Biochemist: The target is trypsin-6 from Mirini, and the site mixes exposed hydrophobic side chains with charged groups and open backbone. How does a small helical binder cover the greasy parts while satisfying the polar ones?

The target sequence is: MIFCTTLITSFLLASFVQGGDPVSTIPIKRAPYKILIVQRFNKTQVIGTGAILNSQWVITTASTIIKFKSKPHSLMIRSGSGTYNQGGGLHEVDKIVIHSDFHEASSNQHLGKGNLALLKIFFSFHPSLTVAQIPTPHHVTTENTTAHIVAWPIVSGKNTKALKVESTRTVNWEKCQELYSSKTTLDITTLCTQKLSMKAQEGNALISRAKLIGLLISPNSLKMEFGVDVYVDTASYKLWIDEIIAGS

The starting minibinder is: SYEDLSPERREFYESLWRGMNIEESLAGMADPENRRRFSPELVEFADLLLADPALLERVRAARAAEE

Co-folded model of the target and the binder:
Amino acid sequence: MIFCTTLITSFLLASFVQGGDPVSTIPIKRAPYKILIVQRFNKTQVIGTGAILNSQWVITTASTIIKFKSKPHSLMIRSGSGTYNQGGGLHEVDKIVIHSDFHEASSNQHLGKGNLALLKIFFSFHPSLTVAQIPTPHHVTTENTTAHIVAWPIVSGKNTKALKVESTRTVNWEKCQELYSSKTTLDITTLCTQKLSMKAQEGNALISRAKLIGLLISPNSLKMEFGVDVYVDTASYKLWIDEIIAGS
Amino acid sequence: SYEDLSPERREFYESLWRGMNIEESLAGMADPENRRRFSPELVEFADLLLADPALLERVRAARAAEE
């Protein structure tokens, strides 16, 4: 059974945000695709975050896991937990596939270019109300589209334990690029939103219409300077994603 | 045996079986060639389940209740 909570979450978030606090705590069953990437030998040490794409694959940013490229067994996936550093189930990582366009040395020149990675677990996820996949869209998301981000925010240098959600809205890509142009070039495969009020690490999921439309990549300093957040646009990479996760 | 494990080790193994497809993992562990790919902890976990039918049935019942 695959339980897609994104539609429910999107409806609740839009209603909740319009009438109250823009950032809300949610249980993992409202975002069952959320995962944490943890260090095998210190499982409370979170390396990053991402989302479940199917029974054996998760997605995150390449920059999150690049230093583990040659040692995938040093990572584990935590699923089914809304608590940042505990709970849920654990999965051993079998392999890491980084998009070939990602080059760490040139990532400052083209922010977001190829900045995504797919991690395969050894054995399939056990689907439940707290563990479920999320699809990626077939088409890029247009400007002025309502979306929400699901993250563990950073407060005083530490991720909070509780999973949070914040509503946002996509913005025009060309205007976003103009804002960033004094510091970097945004790759054409990025998308932008109004700046999030929460501070979140990269790899956190941007959702619209029950689909994973983006993965957060903007550095906190640049989003504070320019007033927009930047994401890898998953639709731009859908053929690559689908080929990798289908090919096992 | 499972009851002889430290609380920390038991929590780790419970985390593994909460996450993974148990039947797929047990089938994979039945092949000695596959076992060398896995961590010692995962192999020990599978061996505990295979050696304790009552424990395995409790795990299976818990998974069935979630479906």
């Amino acid at each position: 059974m695959i339980f897609c909570t994104t539609l429910i979450t999107s409806f609740l978030l839009a209603s909740f945000v319009q009438g109250g606090d823009p950032v809300s705590t949610i249980p993992i069953k409202r975002a069952p695709y959320k995962i944490l990437i943890v260090q095998r030998f210190n499982k409370t040490q979170v390396i990053g975050t991402g989302a479940i794409l199917n029974s054996q694959w998760v997605i995150t940013t390449a920059s999150t896991i690049i230093k583990f490229k040659s040692k995938p067994h040093s990572l584990m996936i935590r699923s089914g937990s809304g608590t940042y550093n505990q709970g849920g189930g654990l999965h051993e990582v079998d392999k890491i596939v980084i998009h070939s366009d990602f080059h760490e040395a040139s990532s400052n020149q083209h922010l977001g270019k190829g900045n995504l990675a797919l991690l395969k677990i050894f054995f399939s996820f056990h689907p439940s109300l707290t563990v479920a996949q999320i699809p990626t869209p077939h088409h890029v998301t247009t400007e002025n589209t309502t979306a929400h981000i699901v993250a563990w925010p950073i407060v005083s240098g530490k991720n909070t334990k509780a999973l949070k959600v914040e509503s946002t809205r996509t913005v025009n890509w060309e205007k976003c690029q103009e804002l960033y142009s004094s510091k970097t070039t945004l790759d054409i495969t990025t998308l932008c939103t109004q700046k999030l009020s929460m501070k979140a690490q990269e790899g956190n999921a941007l959702i619209s219409r029950a689909k994973l439309i983006g993965l957060l990549i903007s550095p906190n300093s640049l989003k504070m300077e320019f007033g927009v957040d930047v994401y890898v646009d998953t639709a731009s990479y859908k053929l690559w994603i689908d080929e990798i996760i289908a090919g096992s | 045996s499972y009851e002889d494990l430290s609380p920390e080790r038991r929590e780790f193994y419970e985390s593994l079986w909460r996450g993974m497809n148990i039947e797929e993992s047990l089938a994979g562990m039945a092949d000695p060639e596959n076992r060398r790919r896995f961590s010692p902890e995962l192999v020990e976990f599978a061996d505990l389940l295979l050696a304790d039918p009552a424990l395995l049935e409790r795990v299976r019942a818990a998974r069935a209740a979630e479906e």

Structural biologist: It lies across the target's L90 and E92, on a strand, and the loop from F122 to H126. All the structures and binding outcomes here are predicted, and none is measured.

Biochemist: Each mutant carries swaps in the binder and is compared with the working design, the best so far. What about R37Y with E66K?

Structural biologist: R37 forms a salt bridge with target D94 and rests on F122, while E66 grazes target H126. Predicted binding is reduced, with no reliable pose. Tyrosine cannot replace the charge pair, which may be why.

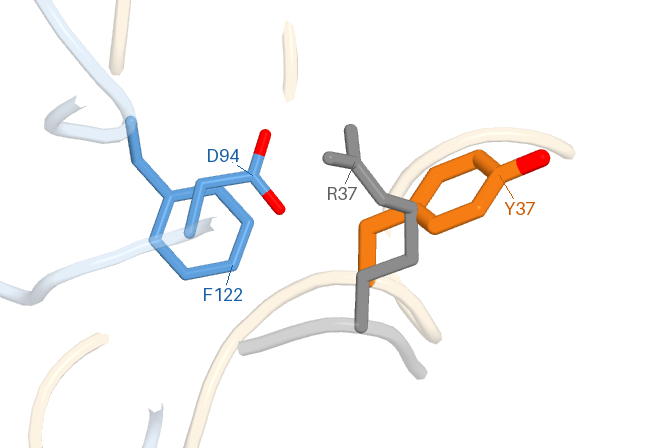
R37Y overlaid on the earlier pose near target D94 and F122, with the old side chain gray, the new one orange and target residues blue. In every panel, a dashed line is a polar contact in that particular model; the text follows the consensus of the predictions, so the two can differ.

Biochemist: And L16M with M20R?

Structural biologist: L16 sits against target L90, and M20 against F123. The mutant ranks worse and has no dependable placement. A charge beside that hydrophobic ring could be costly, though either swap may contribute.

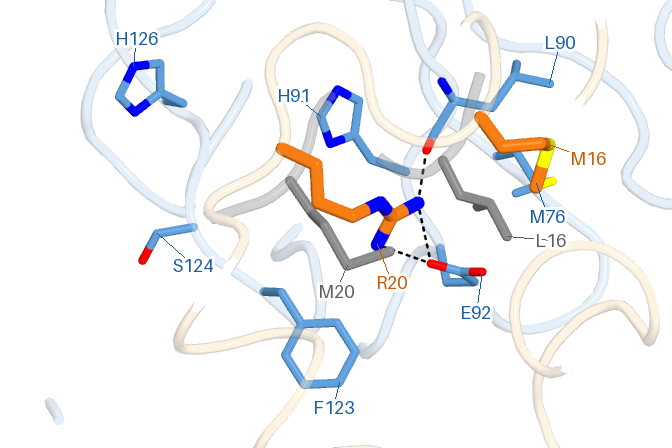
L16M and M20R among target M76, L90, E92 and F123.

Biochemist: Suppose we make S15A and M20G?

Structural biologist: S15 touches target L90 and shares a backbone hydrogen bond with it; M20 covers F123. The pair is predicted to be damaging, leaving the pose uncertain. Glycine removes a side chain and may loosen the binder's loop.

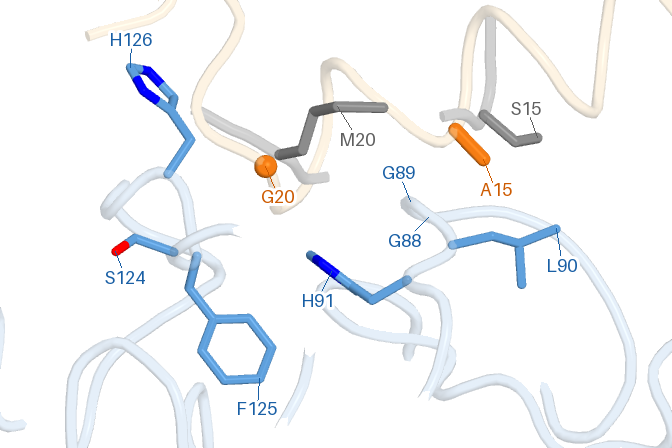
S15A and M20G overlaid on the earlier pose near target L90, H91 and H126.

Biochemist: What about S15A, M20S and A46F?

Structural biologist: The same contacts with target L90 and F123 are at stake, and A46 has no steady partner. Predicted binding is essentially unchanged. A15 keeps the backbone bond, S20 brushes target H91, S124 and H126, and F46 finds no lasting contact. Methionine seems dispensable, but the starting sequence remains the working design.

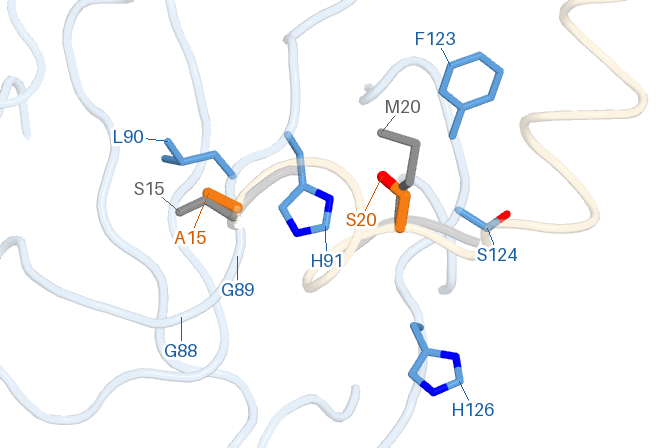
S15A and M20S near target L90, H91, S124 and H126.

Biochemist: How do F12S, A27E and E41K fare?

Structural biologist: F12 lies across target K43, M76 and L90, E41 pairs with target R40, and A27 makes no regular contact. They rank worse, with no trustworthy pose. Losing the ring and facing arginine with lysine are both plausible costs.

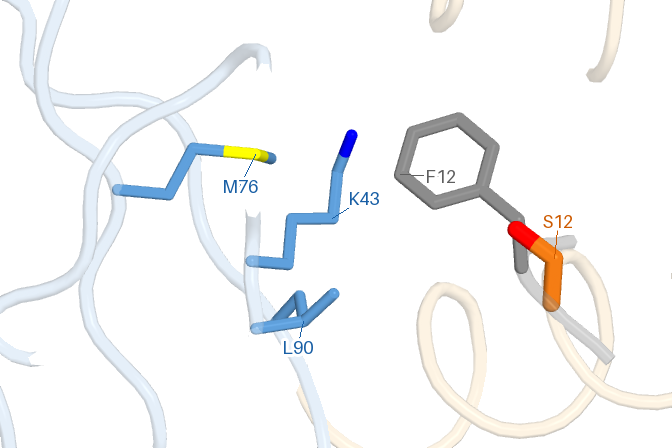
F12S overlaid on the earlier pose beside target K43, M76 and L90.

Biochemist: And S15Y, R18L and S39R?

Structural biologist: S15 meets target L90, R18 hydrogen-bonds to the backbone of G88, and S39 to E92. Predicted binding is reduced, and the placement is unclear. Leucine cannot make arginine's bond, and the two larger side chains may crowd the interface.

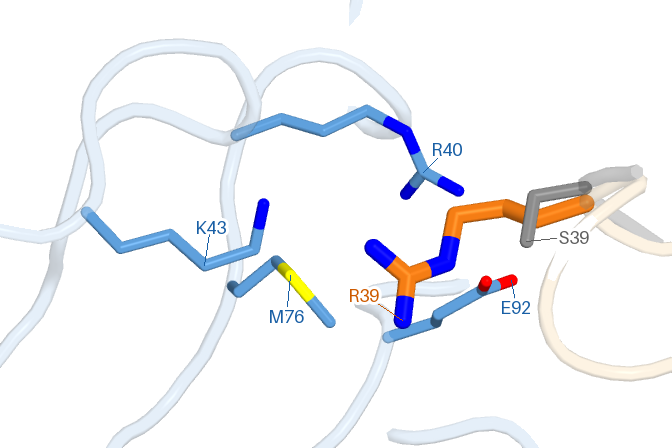
S39R overlaid on the earlier pose near target R40, K43 and E92.

Biochemist: What happens with S15A, M20S and F38A?

Structural biologist: Besides the L90 and F123 contacts at binder positions 15 and 20, this changes F38, which lies against target F122 and F123. Predicted binding is greatly improved, and all three swaps enter the working design.

A15 holds L90, S20 touches F123, and A38 keeps only F122. Binder F45 now reaches F123 and S25 bonds to the backbone of target S124, while E24 gives up its contacts with both that ring and that backbone. Removing bulk may let the binder reseat. Comparison with the A46F mutant points toward F38A, without isolating it.

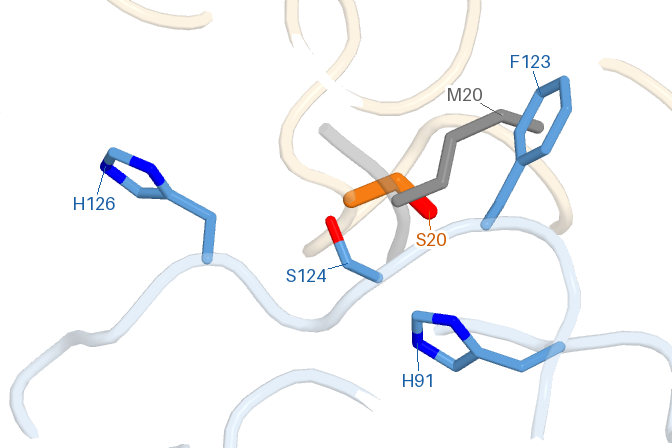
M20S near target H91, F123, S124 and H126.

Biochemist: From there, R18N with E41K?

Structural biologist: R18 bonds to and rests on target G88, and E41 pairs with target R40. This ranks far worse, without a credible pose. Asparagine may fall short of G88, and lysine would repel R40.

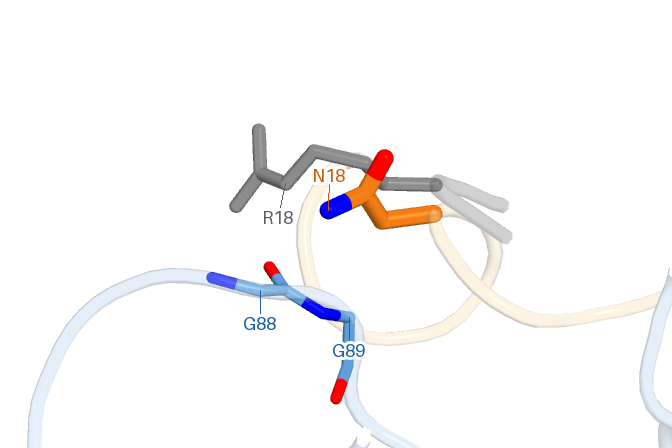
R18N overlaid on the earlier pose beside target G88 and G89.

Biochemist: What about S20A, N34E and E67I?

Structural biologist: S20 touches target F123, N34 skims D94 and F122, and E67 hydrogen-bonds to H126. Predicted binding is sharply reduced. A20 retains F123, but I67 loses H126, and binder S25 loses its bond to S124. Those losses may matter, as may placing an acid near target D94.

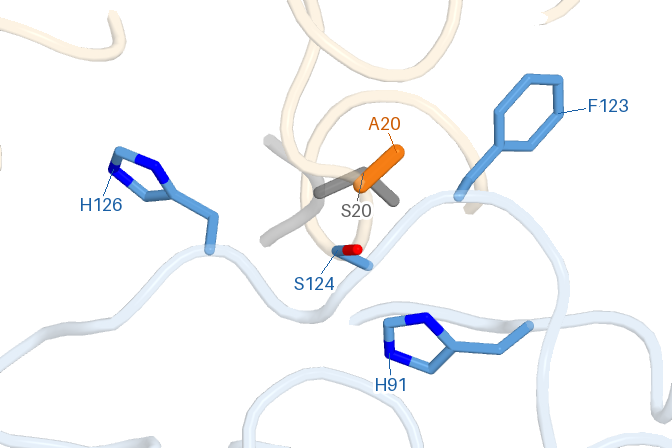
S20A near target H91, F123, S124 and H126.

Biochemist: And A15S with S20A?

Structural biologist: A15 contacts target L90, and S20 contacts F123. The pair is predicted to be tolerated, ranking about level, so the working design stays. Both contacts persist. Either small residue seems to serve, which shifts suspicion in the previous mutant toward N34E or E67I.

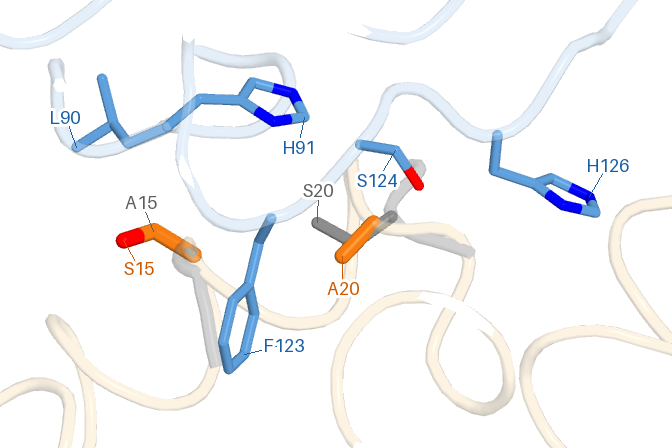
A15S and S20A near target L90, H91 and F123.

Biochemist: How about N21L with E33A?

Structural biologist: N21 shares a backbone bond with target S124 and touches H126; E33 has no stable partner. The mutant ranks much worse. L21 keeps the bond and touches both residues, so its own contacts don't explain this. Elsewhere, binder S25 and F45 lose S124 and F123, suggesting a shifted fit.

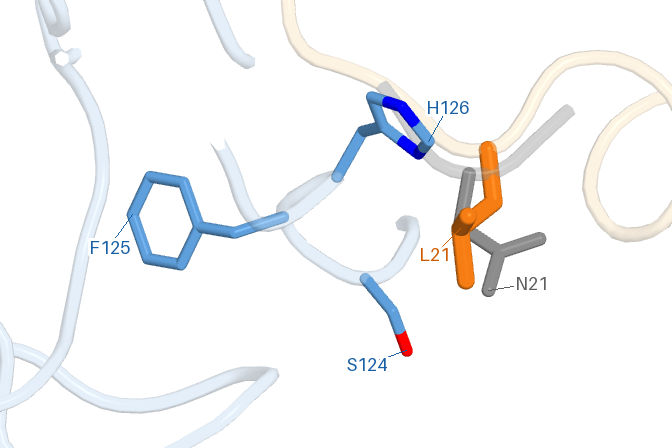
N21L beside target S124, F125 and H126.

Biochemist: And L16M with E41P?

Structural biologist: L16 now only grazes target M76, L90 and F123, while E41 pairs with target R40. The swaps are predicted to be severely damaging. M16 brushes L90, and P41 cannot form the salt bridge. Proline may also disturb its helix.

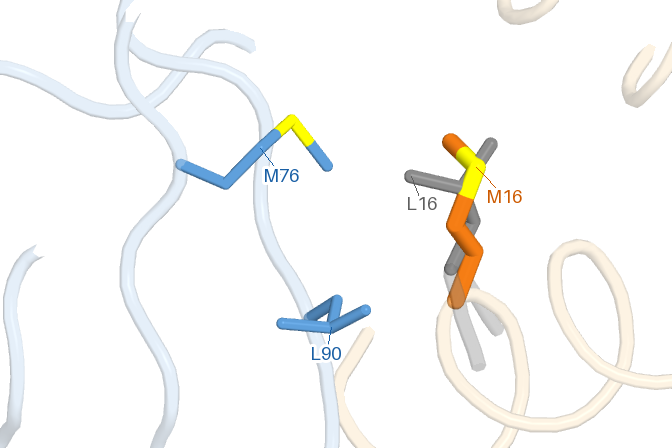
L16M beside target M76 and L90.

Biochemist: What do N21M and R37I do?

Structural biologist: N21 meets target S124 and H126. R37 pairs with target D94 and rests on F122, although it lies near the like charge of K95. Predicted binding is greatly reduced, and no pose is convincing. The salt bridge may be worth that repulsion, but N21M clouds the comparison.

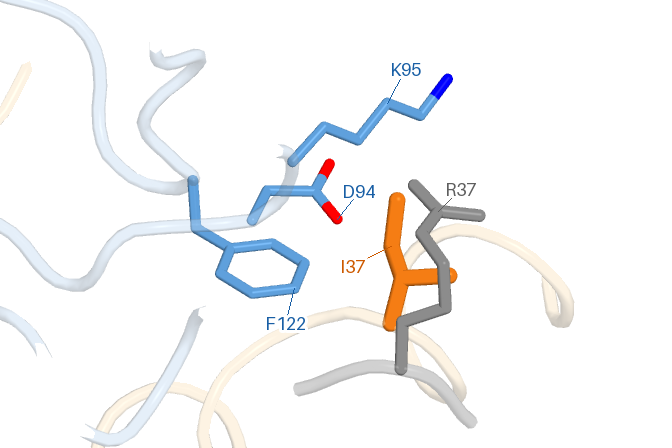
R37I overlaid on the earlier pose near target D94, K95 and F122.

Biochemist: And F12I, L16I and R37N?

Structural biologist: F12 covers target K43 and M76, L16 skims the L90 patch, and R37 pairs with D94. Together they rank far worse, with no reliable placement. Asparagine lacks the charge, and beta-branched isoleucines may suit the first helix poorly.

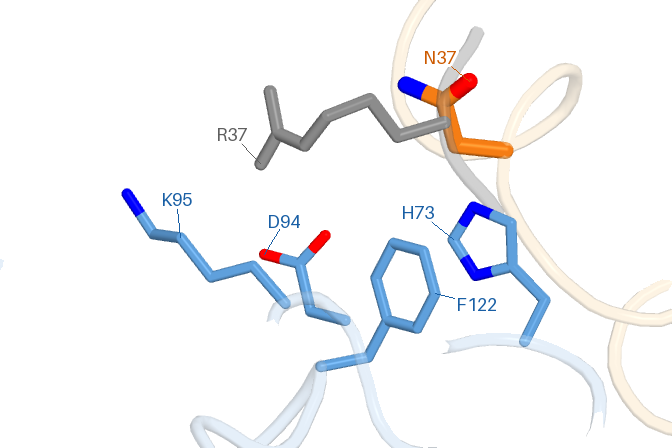
R37N near target H73, D94, K95 and F122.

Biochemist: What about S20Y with E24D?

Structural biologist: S20 touches target F123, and E24 hydrogen-bonds to S124. This is predicted to be advantageous and becomes the working design. Y20 lies against target H91, F122 and F123 and bonds to the backbone of E92, while D24 keeps S124. Tyrosine plausibly suits a spot offering both rings and a polar partner, though the credit cannot be separated from E24D.

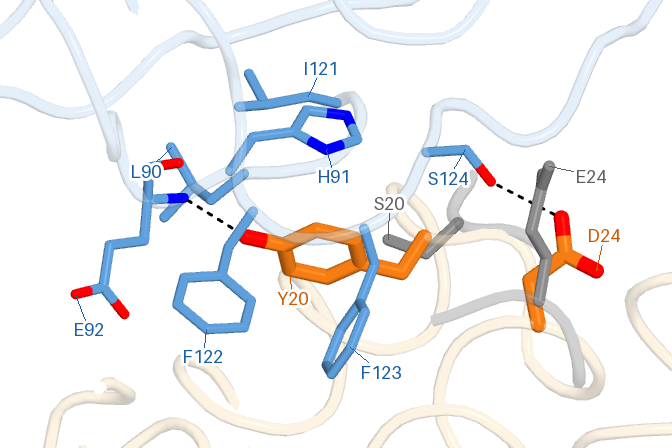
S20Y and E24D among target H91, E92, F122, F123 and S124.

Biochemist: Then F12A, Y20G and E41L?

Structural biologist: F12 covers target K43, M76 and L90, Y20 bridges strand and loop, and E41 pairs with target R40. Predicted binding is heavily reduced. A12 and L41 make no steady contact, and G20 only brushes the target. Stripping three anchors at once probably explains it.

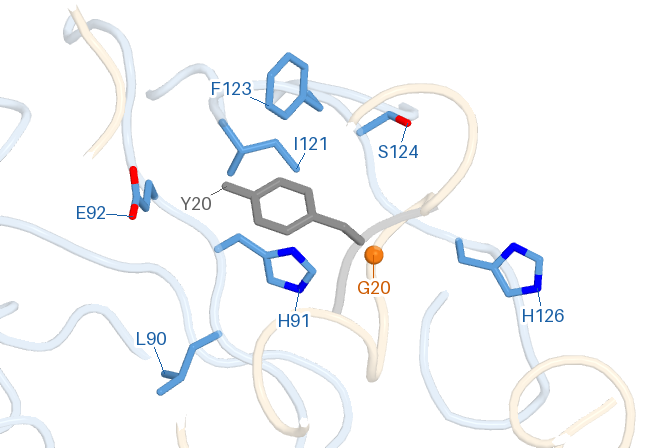
Y20G near target H91, E92, F123 and H126.

Biochemist: And D24S with N34G?

Structural biologist: D24 bonds to target S124, and N34 now rests on F122 and F123. The mutant ranks far worse. S24 loses the bond and G34 makes no lasting contact. Serine may be too short, and glycine may weaken its helix.

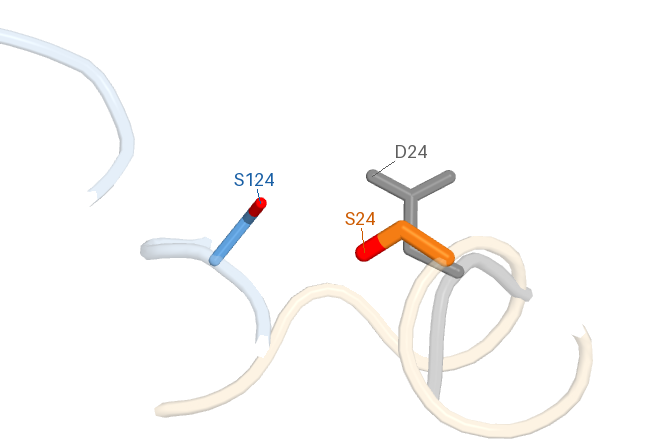
D24S beside target S124.

Biochemist: What about G28R with R63H?

Structural biologist: G28 scarcely reaches target F123, and R63 bonds to and rests on H126. Predicted binding is improved, so both swaps are kept. R28 lies along F123 and hydrogen-bonds to target Q56, while H63 preserves the H126 contacts. Binder F45 regains F123, and Y20 trades F122 for I121. Arginine's long chain and polar tip may suit this edge, though neither swap is seen alone.

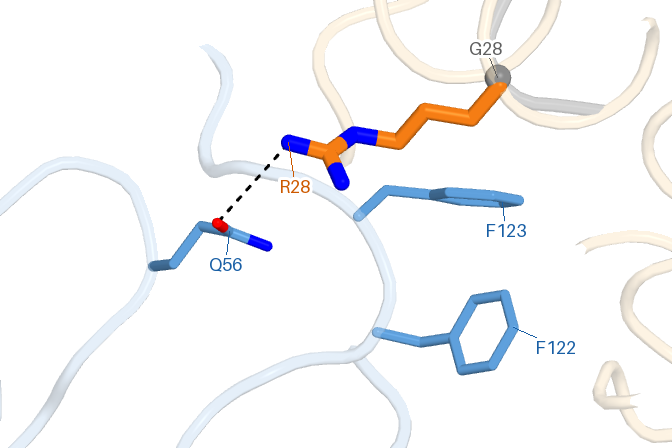
G28R near target Q56, F122 and F123.

Biochemist: Which design is best overall?

Structural biologist: That one, carrying S15A, M20Y, E24D, G28R, F38A and R63H. It ranks far better than the start, with a confidently predicted interface.

Its sequence is: SYEDLSPERREFYEALWRGYNIEDSLARMADPENRRRASPELVEFADLLLADPALLERVRAAHAAEE

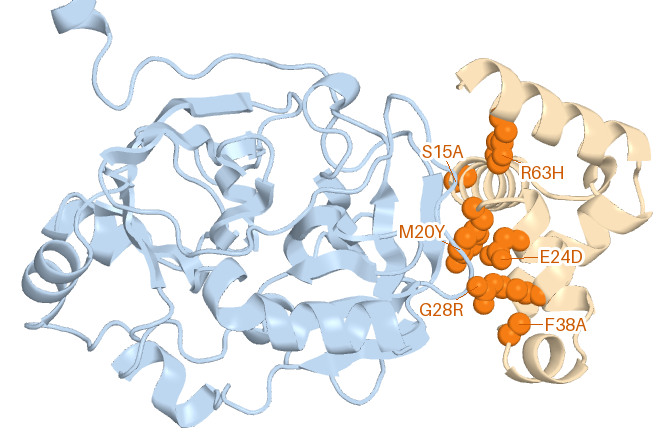
The whole final complex, with the target pale blue, the binder pale orange and side chains that differ from the start as orange spheres.

Biochemist: So what does this target want?

Structural biologist: The predictions favor covering target F122 and F123 with binder Y20, R28, L42 and F45, alongside a small A38. They favor hydrophobic F12 and L16 against target L90, with alanine or serine at binder position 15.

Around that core, they favor R37 facing target D94, E41 facing target R40, and hydrogen bonds from R18 to target G88, D24 to S124, S39 to E92 and H63 to H126. Backbone bonds from binder positions 15, 19 and 21 pin the strand and loop.

They argue against removing either salt bridge, shrinking F12, making N21 hydrophobic, or putting glycine at binder position 20. Since every swap comes with others, these preferences remain inferences about individual positions.